Nanobody recognition of a bacterial cold-shock domain

The target is the cold-shock domain of a bacterial protein, a small β-barrel of a kind that commonly binds single-stranded nucleic acids.

Target sequence: METGKVKFYNREKRYGFITGDNGTDYFFHESMLVDGQQVRDEDKVEFNATDGDRGKQATDISRID

Starting nanobody (VHH) sequence: QVQLQESGGGLVQAGGSLRLSCAASGSNIRDLIMGWYRQAPGKEREFVAGILGSDNTFYADSVKGRFTISRDNDTVYLQMNSLKPEDTAVYYCAADDFSGWASGRITEYWGQGTQVTVSS

Here is the predicted structure of the unmutated complex.
């Protein structure tokens, strides 16, 4: 499990990126947000990292207060 | 530096099928997220389907099970089955280039759109 911040989230296109605390950027689709949570730019999140065909992706994404 | 060209729209009866194509050309097209969006008269443009890489696909709930997005190299397809009158819209292909995103740049490209009309 990793932590980072939402770099941006485009609601119309339903995807965004998270900058991990390790400096790595992760793609996410909104279907990977736990329980249909909403996120905004700069929200702090926890997530699982995985490798996809085109780079690193985030799954099981939860906002941290 | 990315050009998108849609094709395959037209008039079809309800229950019918259409296959849309979107050809991408330009540099660094392998880093693109591509997708289909639609806009009906008087409505906001909405997401239909998207694809990252070769098989990482996403769909709007309203089309899930009826539409299939796929990719063959630099061409993205949308197979639309069991079409309904409410699917009538201009369908746009879009691509997002993330190659500059570490520096805060995300570049969007849009096609000109292709009309899909589903008659009852």
């Amino acid at each position: 499990m990793e932590t980072g911040k939402v770099k941006f989230y485009n609601r119309e296109k339903r995807y965004g990126f998270i900058t991990g605390d390790n400096g790595t950027d992760y793609f996410f689709h909104e279907s990977m947000l736990v329980d249909g949570q909403q996120v905004r730019d700069e929200d702090k999140v926890e997530f699982n990292a995985t490798d996809g065909d085109r780079g690193k992706q985030a799954t099981d994404i939860s906002r941290i207060d | 530096q990315v050009q998108l060209q849609e094709s395959g729209g037209g008039l079809v009866q309800a229950g019918g099928s259409l296959r849309l194509s979107c050809a991408a050309s330009g540099s660094n097209i392998r880093d693109l997220i591509m997708g289909w969006y639609r806009q009906a008269p008087g409505k906001e443009r909405e997401f239909v389907a998207g694809i990252l890489g070769s098989d990482n696909t996403f769909y709007a709930d309203s089309v899930k099970g009826r539409f299939t997005i796929s990719r063959d190299n630099d061409t993205v397809y949308l197979q639309m089955n069991s079409l309904k009158p409410e699917d009538t819209a201009v369908y746009y292909c879009a691509a997002d280039d993330f190659s500059g995103w570490a520096s805060g740049r995300i570049t969007e490209y849009w096609g000109q759109g292709t009309q899909v009309t589903v008659s009852s």

The site comprises target strand residues K7, F8, R14, Y15, F17, D25, F27, H29 and Q57, loop residues E12, K13 and G52 to R54, and a helical turn from E30 to M32. Both chains are numbered sequentially, without an antibody numbering scheme. All structures and binding effects here are model predictions, and experiments might show otherwise.

Each variant mutates the template, meaning the best design so far, and is compared with it. The first template is the starting nanobody, which cannot be placed reliably on the target.

(1) G53E, in CDR2, is predicted to bind more weakly than the template. The mutation replaces a flexible glycine with a charged side chain, but neither design has a trustworthy pose, so contacts cannot explain the difference. Glycine stays.

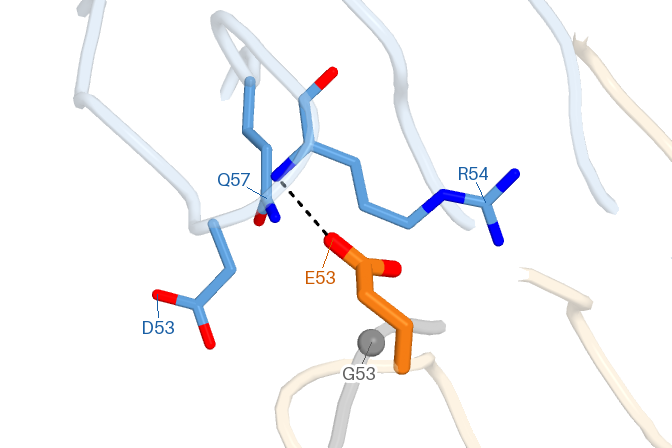
The G53E mutation with target D53, R54 and Q57, showing the old side chain in gray, the new one in orange and target residues in blue. The close-ups each come from a single predicted structure, whose polar contacts are dashed; only those that persist from model to model count as bonds in the text.

(2) With F58W, also in CDR2, the modelled interface improves greatly. Where the phenylalanine design had no settled position, the nanobody now docks with W58 against target R14, Y15, F27 and H29, and hydrogen-bonded to the backbone of K13 and R14. Tryptophan offers a broader ring than phenylalanine and an NH donor, a combination that probably suits this aromatic patch bordered by exposed backbone. This variant becomes the template.

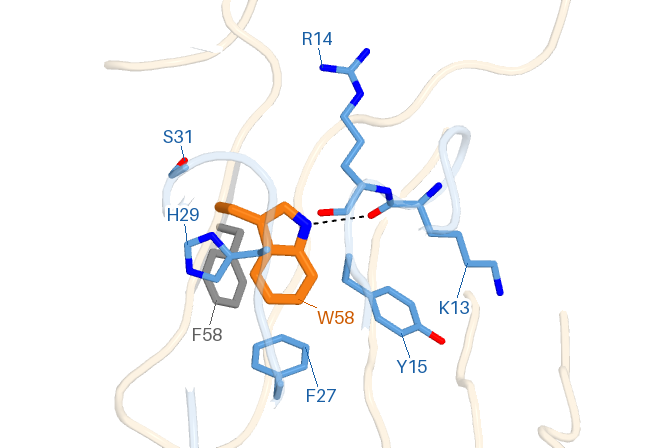
F58W among target K13, R14, Y15, F27, H29 and S31.

(3) A94D, at the base of CDR3, makes predicted binding much weaker. Alanine only grazes target K13, whereas aspartate forms a salt bridge with it. Elsewhere, binder N56 loses contact with target H29, and binder W101 trades its hydrogen bond to target D25 for packing against D25 and F17. The cost of fitting a charge into this position may outweigh the new ion pair. Alanine is retained.

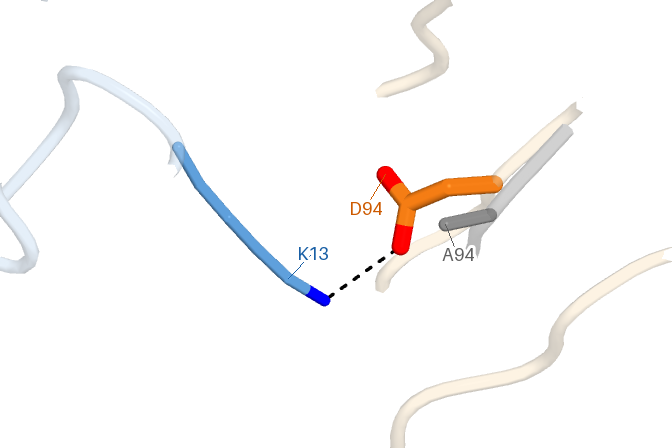
A94D beside target K13.

(4) The CDR3 mutation D96E causes the modelled interface to deteriorate sharply. Like aspartate, glutamate lies against target K13 and Y15, forming a salt bridge with the first and a hydrogen bond with the second. However, binder I33 loses contact with target F17. The extra methylene may preserve the polar interactions only by displacing the surrounding surface, and the template keeps D96.

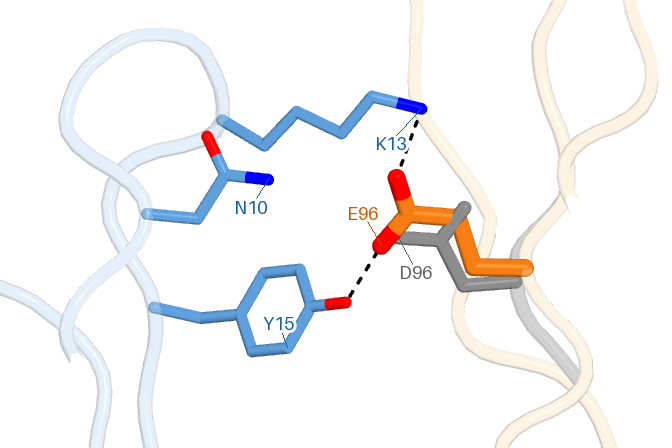
D96E with target N10, K13 and Y15.

(5) I33M, in CDR1, is predicted to bind far more weakly. Isoleucine rests on the target aromatics Y15, F17 and F27, while the methionine variant has no reliable pose. Both side chains are hydrophobic, which suggests that the compact, branched shape of isoleucine matters as well. The mutation is discarded.

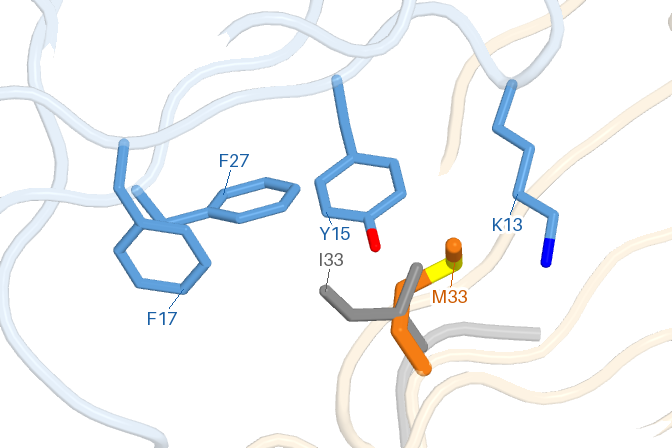
I33M with target K13, Y15, F17 and F27.

(6) Predicted binding is much weaker with W58Q. Tryptophan covers target R14, Y15, F27 and H29 and bonds to the neighbouring backbone, and with glutamine the docking becomes uncertain. Glutamine can also donate hydrogen bonds, so a donor without the broad ring appears insufficient. W58 remains.

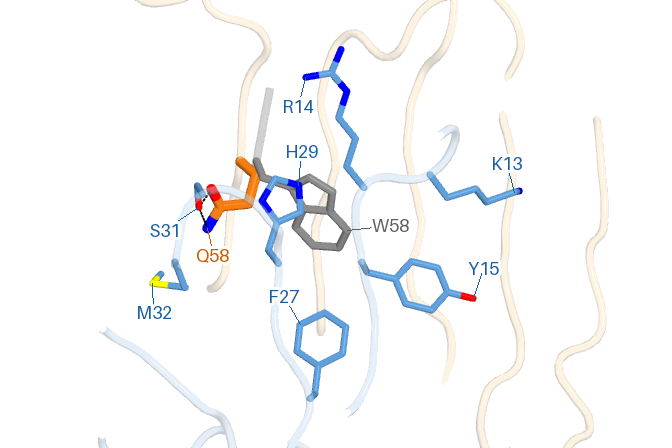
W58Q among target K13, R14, Y15, F27, H29, S31 and M32.

(7) With I33Y, the modelled interface deteriorates severely. The fit of isoleucine against target Y15, F17 and F27 again gives way to an uncertain pose. An aromatic residue might seem a natural partner for these rings, but the tyrosine and methionine results together suggest a space that does not accommodate longer side chains. The template is unchanged.

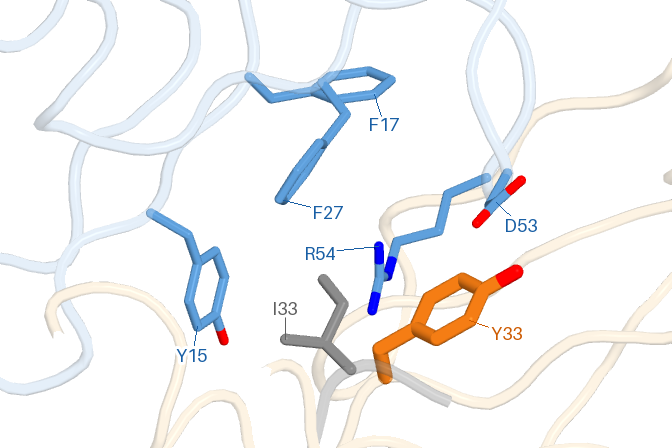
I33Y with target Y15, F17, F27, D53 and R54.

(8) D55S, in CDR2, leaves predicted binding about the same. The binder aspartate sits near the like charge of target D53, whereas serine makes no persistent target contact. Binder N56 also loses its contact with target F27. Any relief of repulsion may be small or offset by that loss, and the mutation is not adopted.

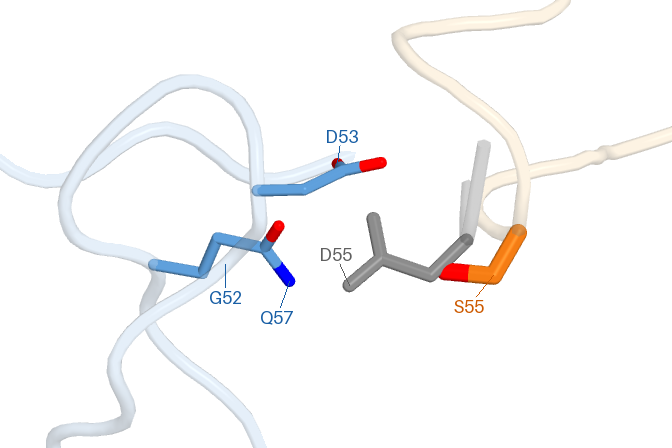
D55S near target G52, D53 and Q57.

(9) The D96Y variant is predicted to bind much more weakly. Aspartate pairs with target K13 and hydrogen-bonds to Y15, but no dependable pose emerges with tyrosine. A bulky neutral ring cannot form the salt bridge and probably crowds a position where even glutamate is poorly tolerated. Aspartate is kept.

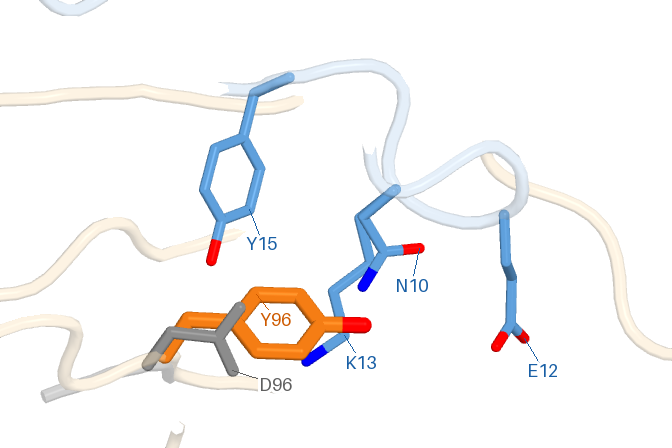
D96Y, with the variant laid onto the earlier design's pose, near target N10, E12, K13 and Y15.

(10) A102G, in CDR3, strengthens predicted binding. Alanine has no lasting target contact, whereas the glycine backbone hydrogen-bonds to target K7. The adjacent W101 moves from target K7 and F8 onto F17 and F27 and gains a hydrogen bond to the D25 backbone, although binder I33 loses contact with F17. The conformational freedom of glycine plausibly allows the loop to settle differently. This variant, carrying F58W and A102G, is the new template.

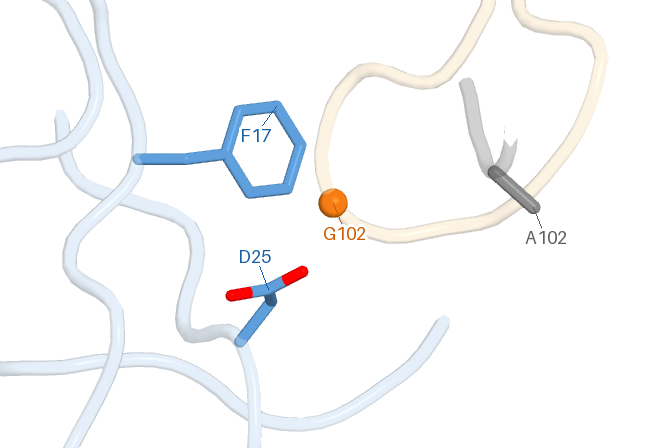
A102G, with the old binder laid onto the new pose, near target F17 and D25.

(11) The modelled interface deteriorates with G102Y. Tyrosine leans on target D25, but the backbone hydrogen bond to K7 disappears, as do the bonds from binder W101 to the backbone of target D25 and K56. Since both alanine and tyrosine fare worse than glycine, backbone geometry seems more valuable here than side-chain contact. G102 stays.

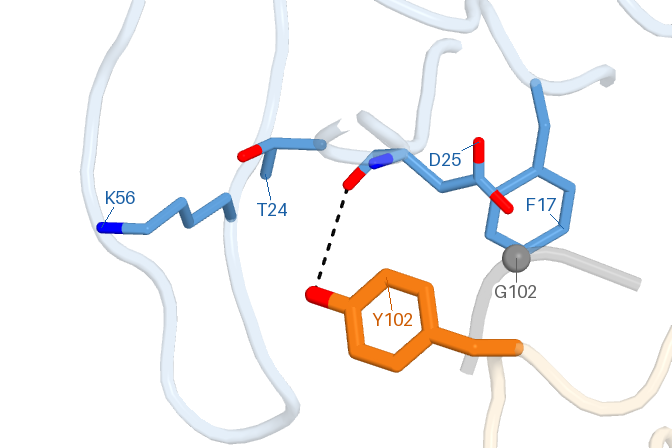
G102Y with target F17, T24, D25 and K56.

(12) The reversion W58F makes predicted binding far weaker. Phenylalanine still reaches target F27 and H29, but gives up the packing against R14 and Y15 and the backbone hydrogen bonds. Binder Y37, F47 and N56 also lose contact with target E12, K13 and F27, respectively. Tryptophan thus appears to seat the surrounding CDR2 and framework surface as well as itself, and it is retained.

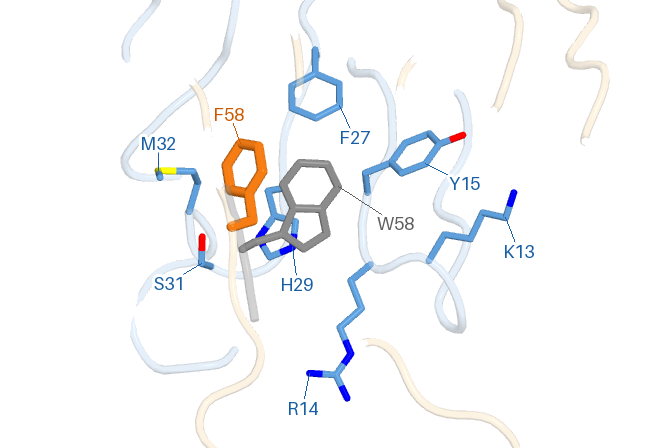
W58F among target K13, R14, Y15, F27, H29, S31 and M32.

(13) Y59G, in CDR2, is predicted to bind more weakly. Tyrosine and glycine alike make only marginal contact with target E30. Binder N56 exchanges packing against target H29 for a hydrogen bond, while W101 loses its contact with F27 and its bond to the D25 backbone. The effect is probably indirect, with tyrosine supporting the nanobody structure next to W58. Y59 is kept.

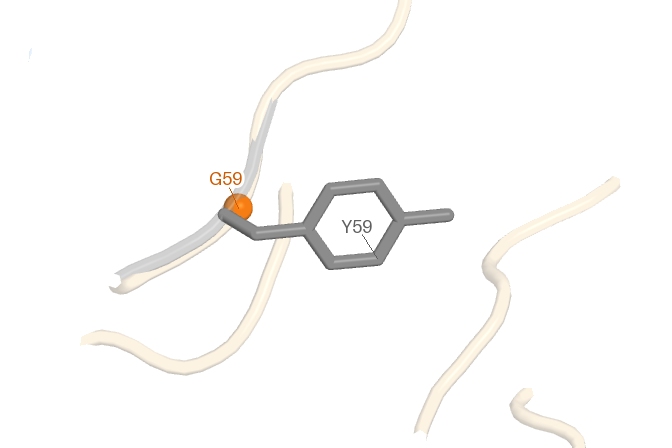
Y59G, with no target residue close enough to be drawn.

(14) With F98T, in CDR3, the modelled interface is essentially unchanged in quality. Phenylalanine contacts target F8, Y15 and F17, and threonine only F17. Binder I33 regains F17, while W101 shifts toward target K7 and F8, leaving F27, R54 and the D25 backbone. This redistribution may compensate for the missing ring. The template keeps F98.

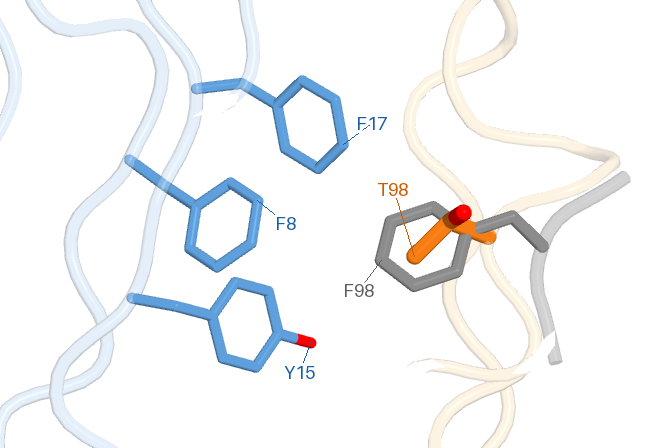
F98T beside target F8, Y15 and F17.

(15) W101K, in CDR3, makes little difference to predicted binding. Tryptophan lies against target F17, F27, R54 and G55 and hydrogen-bonds to the backbone of D25 and K56. Lysine has no consistent contact, and the bond from binder G102 to target K7 is lost too. The contacts do not explain the neutral result, which suggests that this tryptophan contributes less than its footprint implies. The mutation is not carried forward.

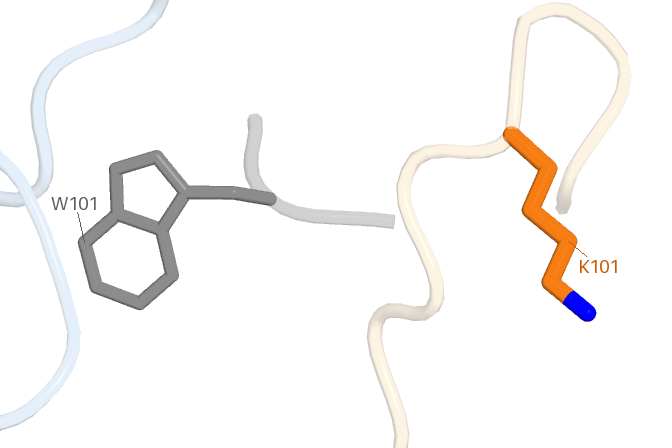
W101K, with the old binder laid onto the new pose and no target residue close enough to be drawn.

(16) The W101V variant is predicted to bind more tightly. Valine gives up the wide reach of tryptophan, nestling against target F17 and D25 while its backbone hydrogen-bonds to K7. Binder I33 recovers contact with F17, although binder D31 loses a salt bridge to target R54. A compact hydrophobic residue may let the loop sit closer than tryptophan does, while supplying packing that lysine does not. W101V joins the template.

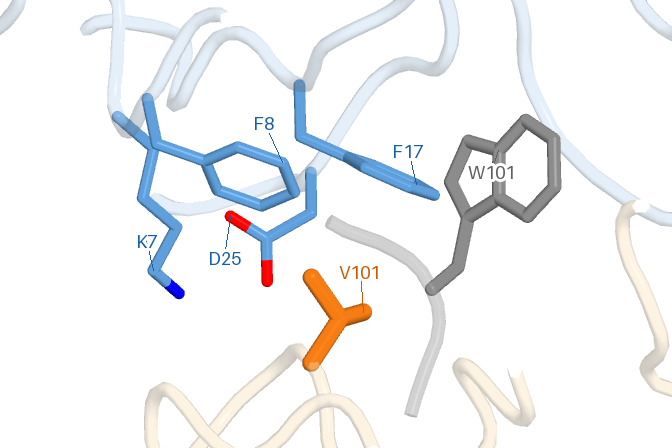
W101V, with the old binder laid onto the new pose, near target K7, F8, F17 and D25.

(17) Predicted binding is weaker with D96S. Serine hydrogen-bonds to target K13 and Y15 and still touches the Y15 ring, and binder E108 gains a hydrogen bond to target N10. The salt bridge and packing between aspartate and K13 are lost, however. Taken with glutamate and tyrosine, this suggests that the position needs both short length and negative charge. D96 remains.

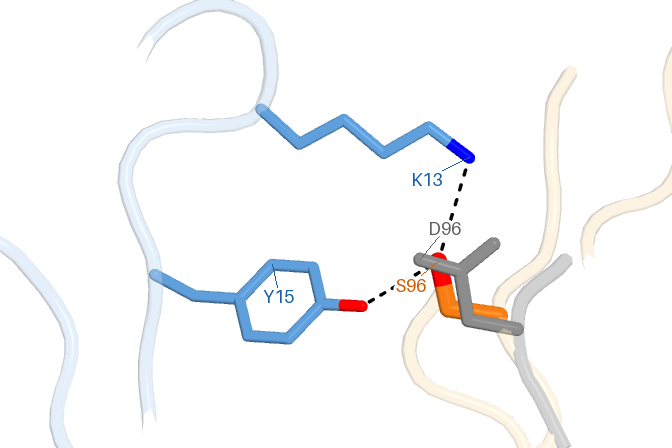
D96S beside target K13 and Y15.

(18) With G104S, in CDR3, the modelled interface deteriorates. Both residues only brush target K7, but the backbone hydrogen bond from binder V101 to K7 is lost. Serine may restrict the loop conformation that presents this bond, and glycine is retained.

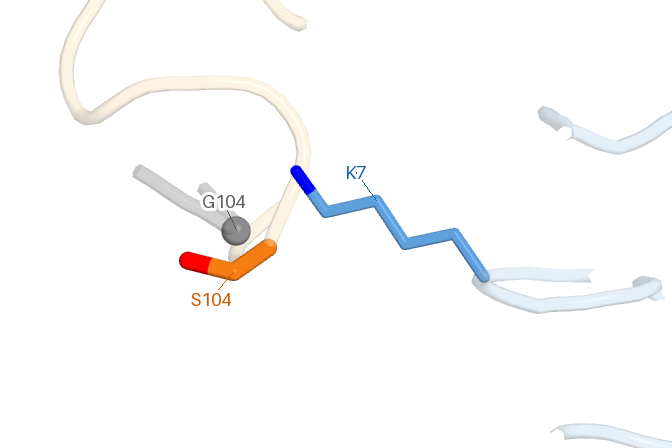
G104S near target K7.

The best design overall is variant 16, which carries F58W, A102G and W101V. Its interface is modelled with confidence, and its predicted binding is far stronger than that of the starting nanobody.

Final sequence: QVQLQESGGGLVQAGGSLRLSCAASGSNIRDLIMGWYRQAPGKEREFVAGILGSDNTWYADSVKGRFTISRDNDTVYLQMNSLKPEDTAVYYCAADDFSGVGSGRITEYWGQGTQVTVSS

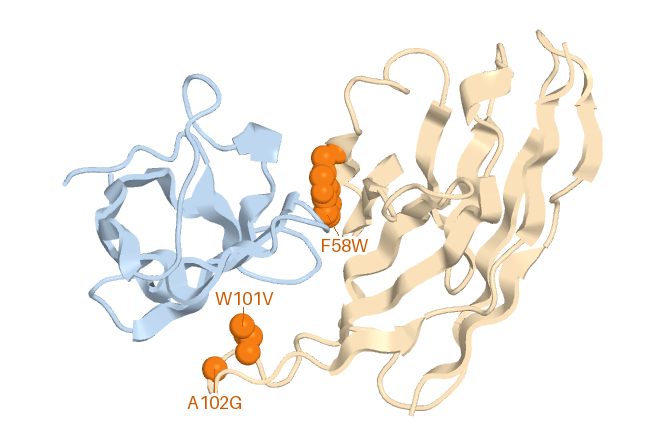
The whole final complex, with the target in pale blue, the binder in pale orange and side chains that differ from the start as orange spheres.

The predictions favor a binder that covers the target's aromatic surface while engaging the lysines beside it. Three positions appear to carry the interface. Position 58 needs tryptophan, whose ring spans target R14, Y15, F27 and H29 while bonding to the backbone. Position 33 needs the compact, branched isoleucine against Y15, F17 and F27. Position 96 needs a short acid, aspartate, to meet K13 and Y15. Around these, binder Y37, F47, E108 and W110 also contact target K13, and binder R45 pairs with target E12, although none of these was varied.

In CDR3, the predictions favor valine at 101 and glycines at 102 and 104, which appear to let the backbone reach target K7. Positions 55 and 98 tolerate the small polar replacements tried. Changes to avoid are longer side chains at 33 and 96, loss of the charge at 96, smaller residues at 58, an acid at 94, and removal of the tyrosine at 59. Glutamate at 53 is also disfavored, though it was tried only before a reliable pose existed. On this target, neither an added salt bridge nor a broader footprint is enough by itself to strengthen predicted binding.